Q: The target is an HPt domain-containing protein from an unclassified Arthrobacter, possibly just one domain of it, and the binder is a nanobody.

Target sequence: MPLVDPVVLQDLEDELGQPDLVTNFAKDYVRLWEQRERRLIASLANQDRAAALDAVISLKVSSTMVGALRLAGLAQALESAVRRGDLGGGFFPELISAHGWATVNELRAQYLQHRG

Starting nanobody: QVQLVESGGGLVQAGGSLRLSCAASGRTLSTYAMGWFRQAQGKEREFVATISRSGGSTYYTNSVKGRFTISRDDATNTVYLQMNSLKPEDTAIYYCAATTDSMELIVLLPRGYDYWGQGTQVTVSS

Here is the predicted structure of the unmutated complex.
Amino acid sequence: MPLVDPVVLQDLEDELGQPDLVTNFAKDYVRLWEQRERRLIASLANQDRAAALDAVISLKVSSTMVGALRLAGLAQALESAVRRGDLGGGFFPELISAHGWATVNELRAQYLQHRG
Amino acid sequence: QVQLVESGGGLVQAGGSLRLSCAASGRTLSTYAMGWFRQAQGKEREFVATISRSGGSTYYTNSVKGRFTISRDDATNTVYLQMNSLKPEDTAIYYCAATTDSMELIVLLPRGYDYWGQGTQVTVSS
Repeated sequence: MPLVDPVVLQDLEDELGQPDLVTNFAKDYVRLWEQRERRLIASLANQDRAAALDAVISLKVSSTMVGALRLAGLAQALESAVRRGDLGGGFFPELISAHGWATVNELRAQYLQHRG
Repeated sequence: QVQLVESGGGLVQAGGSLRLSCAASGRTLSTYAMGWFRQAQGKEREFVATISRSGGSTYYTNSVKGRFTISRDDATNTVYLQMNSLKPEDTAIYYCAATTDSMELIVLLPRGYDYWGQGTQVTVSS
């Protein structure tokens, strides 16, 4: 089962009528993933609930829009934990990190391969 | 988490002006790009204007260019939408929204924004 649902980006292209805008969005998602990962990890390590909430919501929204629905689901689960004050020590960062890198690799290989 | 409250809506005659305010609490606006959206009766919520975290970049939907101005005042933690030369077609509920994301596509779409105000009604009579 793919980590990136190709229908999501195709639907976004059709909605906007500007395929280049959607291609650039996917490129930016790939380019900025490591920064998002570091932002999330740092906020959790610092026990900064407000920063962690901002980071995980941003991850959920961007992942949903790019079609990374598994990663968006993990972000939703972490968001719920952060709201409860349960920042989930060592394995939430690892789980999201692993799925995030796999998602970026899939997006690069399956969507971006022939788009410049 | 930031809370957003819009104000300044109301009834105004065509050709008139209104200034909408979006007051933020809970966090400083400096961490967010901010946007204004509007929803007319029976239509989907649509992009109106966005302003970057620094205030250095603004973008507007074509139908409001030259008439509306988005601005931010970090000292009062508030974002504004100055609306001049109002038309009946500007009638809508106006929403303020915030995101920590800077990607171009995200700031143009309602689903790209993380936090939302309750909305303020603007009615422009002919």

What is the site like?

A: It is helical. The target offers a hydrophobic patch around L12, L21, F25 and M65, which the nanobody's CDR3 covers, and a polar area around R36, R39 and D54, where CDR1 joins in. Numbering runs sequentially along each chain, without an antibody scheme. All structures and binding effects here come from a computer model, not from measurement.

Q: Each mutant is built on the best design so far, the reference, and compared with it. What does T100W do in the nanobody's CDR3?

A: It is predicted to be neutral. Threonine hydrogen-bonds to target R39 and rests against D54. Tryptophan gives up that bond but lies against target R39, D54 and S58, so the broader contact may offset the loss. The starting design remains the reference.

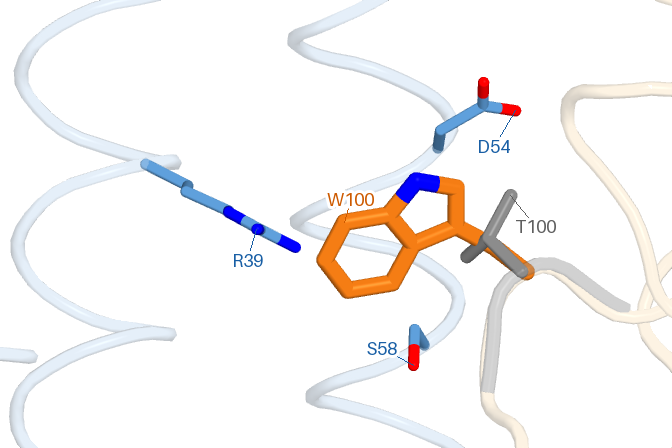
T100W beside target R39, D54 and S58, with the old side chain in gray, the new one in orange and target residues in blue. Dashes in these pictures mark polar contacts in a single prediction; the discussion ignores those that don't recur across predictions.

Q: How about I106H+Y115H, both in CDR3?

A: Computed binding goes down sharply, and the pair is discarded. In the reference, binder I106 sits against target F25, S62 and M65, while binder Y115 hydrogen-bonds to target D54 and touches I57. The mutant cannot be placed reliably, so its contacts are unknown. Histidine is polar for the first spot and shorter than tyrosine at the second, but either edit could be responsible.

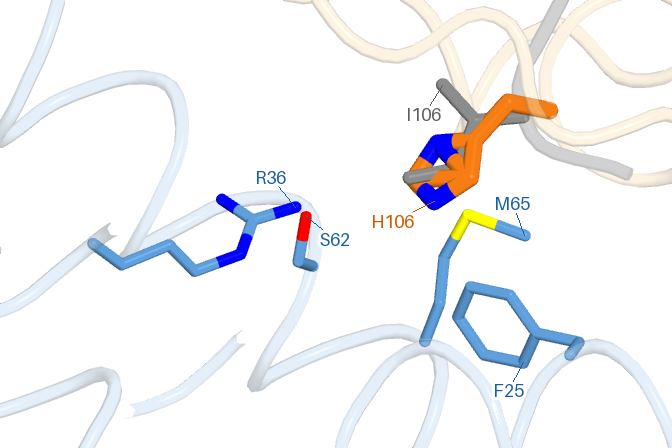
I106H with target F25, R36, S62 and M65.

Q: And G112R, in the same loop?

A: It is predicted to be strongly deleterious and is not kept. The glycine only grazes target V61 and M65, and the arginine mutant has no trustworthy docked structure. A long, charged side chain may not fit beside those hydrophobic residues, or the loop may need glycine's backbone freedom.

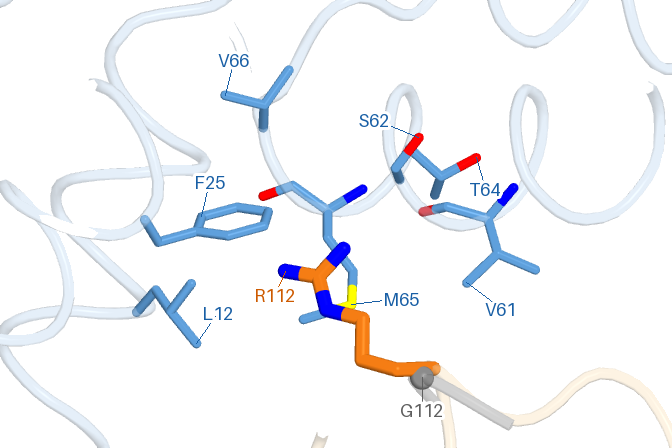
G112R, laid onto the reference's pose, with target L12, F25, V61, S62, T64, M65 and V66.

Q: What happens with L105G, also in CDR3?

A: Predicted binding is essentially unchanged, so the reference stays. That is surprising, because the leucine nestles among target L12, L21, F25 and M65, whereas glycine just brushes L21. Binder M103 also loses target L32. However, binder L109 now reaches target L16, so the loop may compensate by resettling.

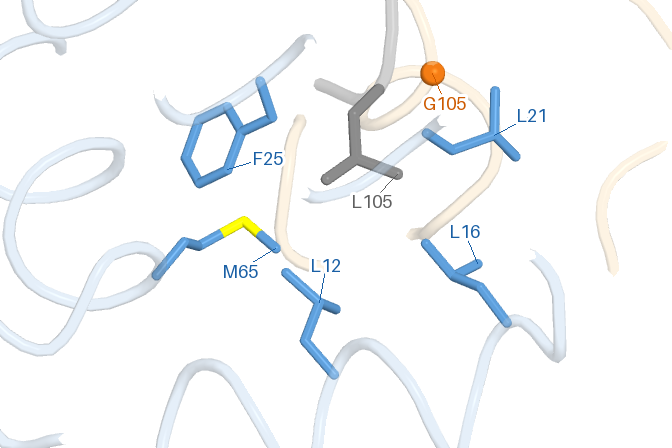
L105G with target L12, L16, L21, F25 and M65.

Q: What does the CDR3 edit D101I give?

A: It is expected to reduce affinity greatly and is dropped. The aspartate forms a salt bridge with target R36 and a hydrogen bond with S58. Isoleucine's side chain can make neither, and no dependable pose emerges. This suggests that the charge pair helps anchor the loop.

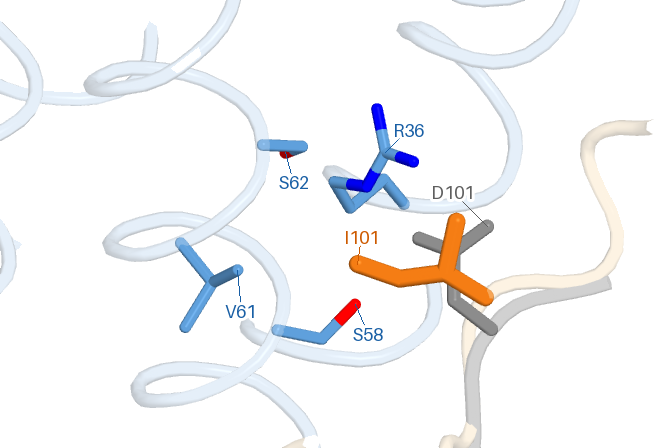
D101I with target R36, S58, V61 and S62.

Q: What about R27H, in CDR1?

A: Computed binding goes down, and the arginine stays. It forms a salt bridge with target D54, lies against A50 and hydrogen-bonds to that alanine's backbone. Histidine keeps no lasting contact with the target, probably because it is shorter and mostly uncharged.

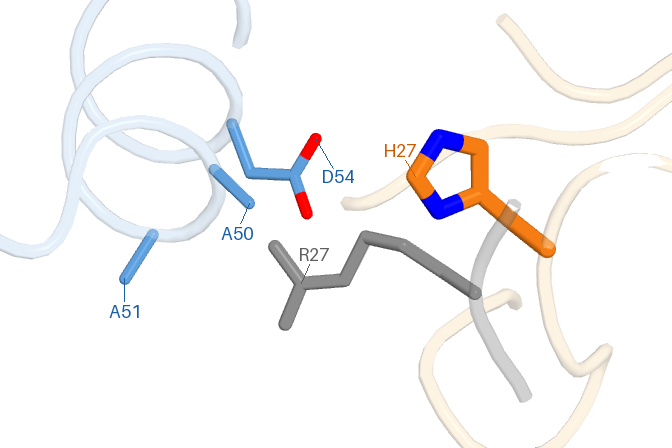
R27H with target A50, A51 and D54.

Q: How does T31V+D114S fare, with edits in CDR1 and CDR3?

A: Predicted binding is improved, and this mutant becomes the reference. Binder T31 has no consistent contact, while valine just reaches target D54. Binder D114 leans on target I57, while serine lightly touches I57 and V61. Elsewhere, the binder's framework residue Q1 trades contact with target L53 for a hydrogen bond to R83, binder R27 settles against target D54, and binder L105 adds target L16. Removing a charge beside hydrophobic residues may help, but neither edit can be credited alone.

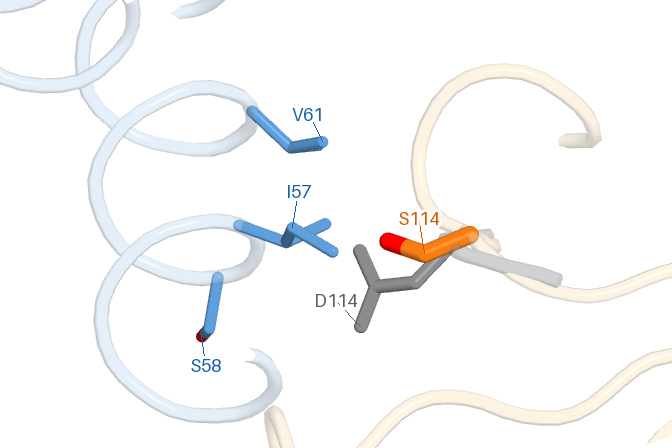
D114S with target I57, S58 and V61.

Q: What is the effect of I106F?

A: It is predicted to be deleterious, so isoleucine is retained. Phenylalanine keeps the contacts with target F25, S62 and M65 and adds V61. The contacts therefore do not explain the drop, though a flat, bulky ring may fit this spot less comfortably than a branched chain.

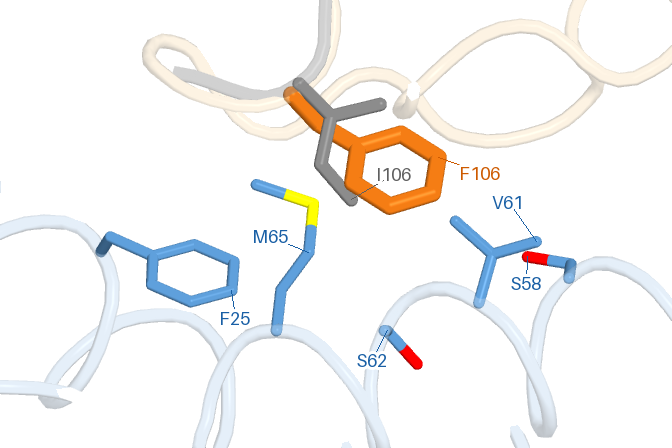
I106F with target F25, S58, V61, S62 and M65.

Q: And Y32H+T100R, in CDR1 and CDR3?

A: Computed binding falls steeply, and neither edit is carried forward. Binder Y32 rests on target D54 and hydrogen-bonds to it, whereas histidine drifts out of contact. Arginine at 100 gains a salt bridge with D54 but loses threonine's bond to target R39. Binder Y115 also loses its bond to D54, binder R27 lies less closely against it, and binder Q1 returns from target R83 to L53. The new salt bridge does not appear to make up for the disrupted network, although the edits' shares are unclear.

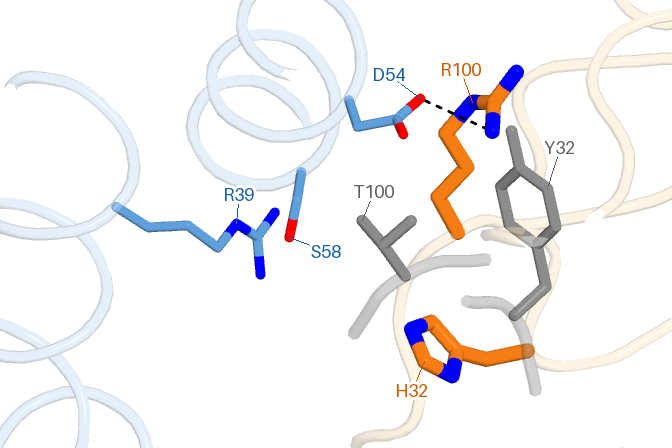
T100R and Y32H with target R39, D54 and S58.

Q: Where does R27K+L105I land?

A: This pair is expected to reduce affinity substantially and is set aside. Lysine preserves the salt bridge with target D54, but not arginine's snug fit against A50 and D54. Isoleucine at 105 keeps target L12, L16 and F25, while exchanging L21 and M65 for V22. Binder Y32 and Y115 also ease away from target D54 and I57, respectively. Both edits look conservative, yet both areas of the site shift, so the cause cannot be pinned on one.

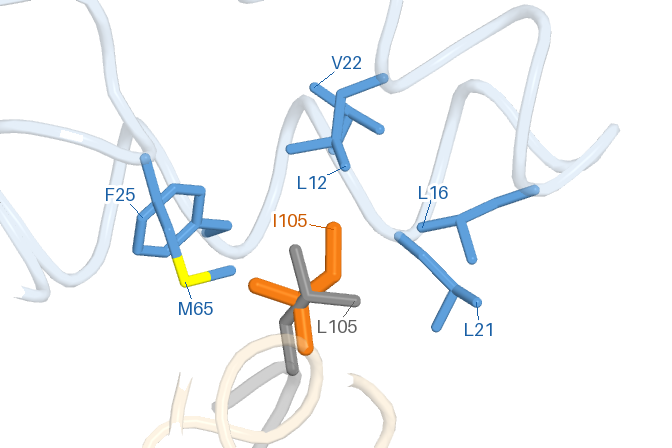
L105I with target L12, L16, L21, V22, F25 and M65.

Q: What about L105W?

A: Predicted binding is much reduced, and the leucine stays. Tryptophan holds on to target L21 and F25 and picks up N24, but leaves L12, L16 and M65. Binder L109 moves onto the last two. Since glycine is tolerated here on the starting design, the trouble is more likely ill-fitting bulk than the loss of leucine's contacts.

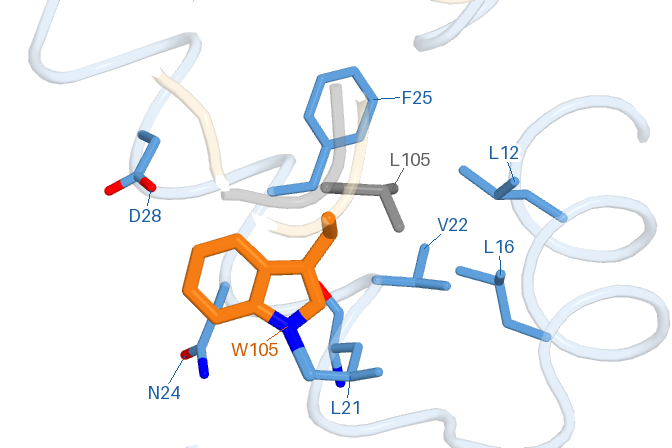
L105W with target L12, L16, L21, V22, N24, F25 and D28.

Q: How does T100A do?

A: It is predicted to be beneficial and joins T31V+D114S in the new reference. Alanine still touches target D54 and hydrogen-bonds to R39 through its backbone, so threonine's hydroxyl seems dispensable. Binder M103 slips off target L32. The contacts give no clear reason for the gain; a small side chain may simply sit more easily here.

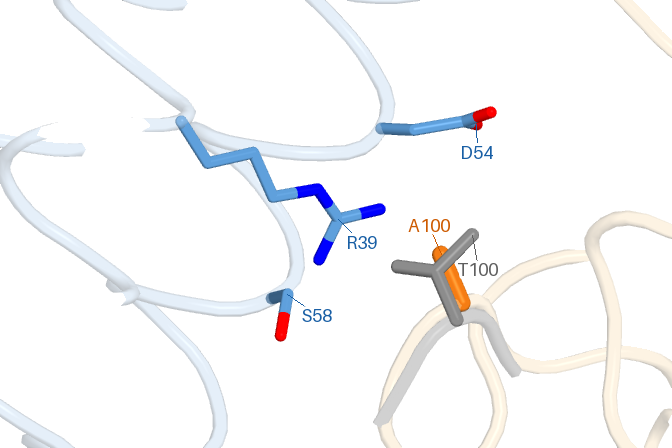
T100A with target R39, D54 and S58.

Q: What comes of Y32F+L105I?

A: Computed binding is lower, so the reference stands. Lacking tyrosine's hydroxyl, phenylalanine loses the hydrogen bond to target D54 and only skims it. Isoleucine at 105 gives up target M65 and gains L21 and V22. Binder L109 takes up M65 and binder D101 presses against target S58, but the hydrogen bonds from binder Q1, A100 and Y115 to target R83, R39 and D54, respectively, disappear. A weakened polar network is a plausible cause, though neither edit is tested alone.

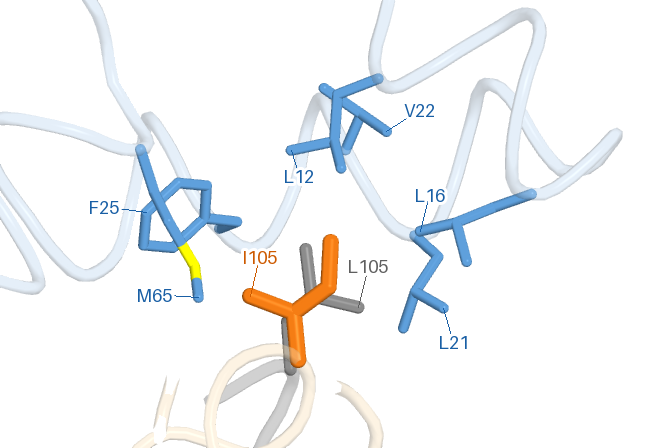
L105I with target L12, L16, L21, V22, F25 and M65.

Q: And V31T+M103G, in CDR1 and CDR3?

A: It is predicted to be highly deleterious and is not adopted. Position 31 grazes target D54 with either side chain. Binder M103 lies across target F25, D28 and Y29, whereas glycine makes no stable contact. Binder L105 also loses target L12, and binder I106 loses target S62. The contacts point toward a bare, more flexible position 103, but the reversal at 31 may contribute.

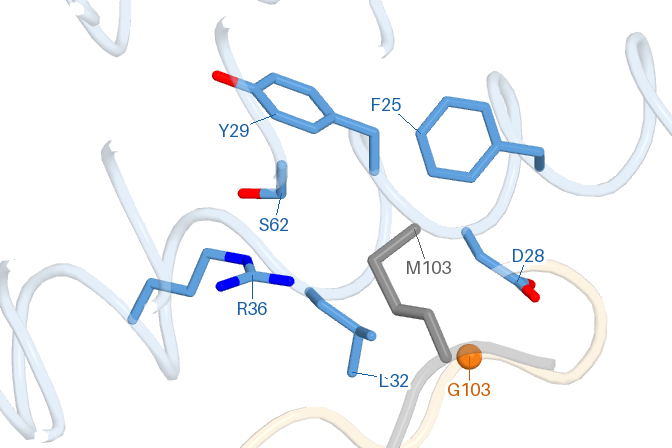
M103G with target F25, D28, Y29, L32, R36 and S62.

Q: What does M103P do?

A: It is expected to enhance affinity, making this mutant the reference. Proline keeps target F25 and D28 and touches L32 in place of Y29. Binder E104 now meets target L21, and binder S114 sits more firmly on target I57. Binder D101 swaps its hydrogen bond to target S58 for plain contact, and binder L105 releases target L16. Proline's ring may stiffen the loop in a useful shape while still offering a nonpolar surface.

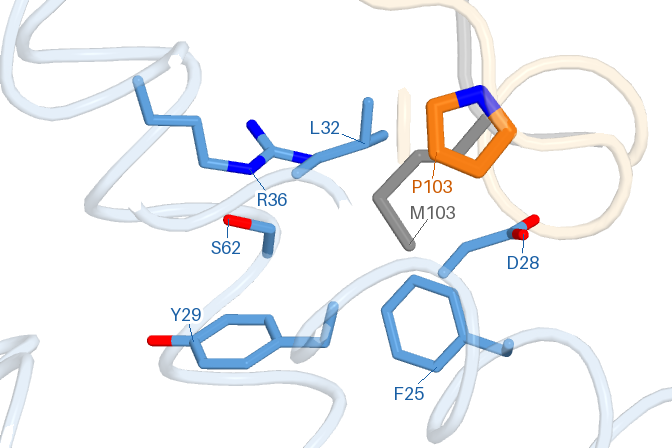
M103P with target F25, D28, Y29, L32, R36 and S62.

Q: Which design is best overall?

A: The one carrying T31V+T100A+M103P+D114S. Its predicted binding is greatly improved over the start, and its interface is modelled with confidence.

Final nanobody: QVQLVESGGGLVQAGGSLRLSCAASGRTLSVYAMGWFRQAQGKEREFVATISRSGGSTYYTNSVKGRFTISRDDATNTVYLQMNSLKPEDTAIYYCAATADSPELIVLLPRGYSYWGQGTQVTVSS

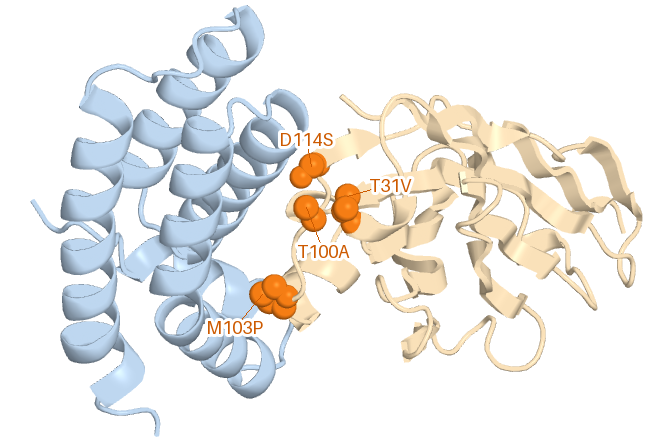
The whole final complex, with the target in pale blue, the binder in pale orange and side chains that differ from the start as orange spheres.

Q: What does this target want from a binder?

A: In the polar area, the predictions favor an aspartate at binder position 101 facing target R36, and an arginine at 27 reaching target D54. Tyrosines at binder 32 and 115 also hydrogen-bond to D54, though the evidence for them comes from paired edits. Alanine is preferred at binder 100, where the backbone can engage target R39.

Over the hydrophobic patch around target F25, they favor proline at binder 103 and isoleucine at 106. Leucine suits binder 105 but appears less essential than its contacts suggest. Binder R111 pairs with target E15 in both the starting and final designs, but is untested. Valine at binder 31 and serine at 114 are favored as a pair.

The predictions argue against tryptophan at binder 105, phenylalanine at 106, arginine in place of G112, and edits that remove the salt bridges at 27 or 101. Fit seems to matter more here than extra bulk.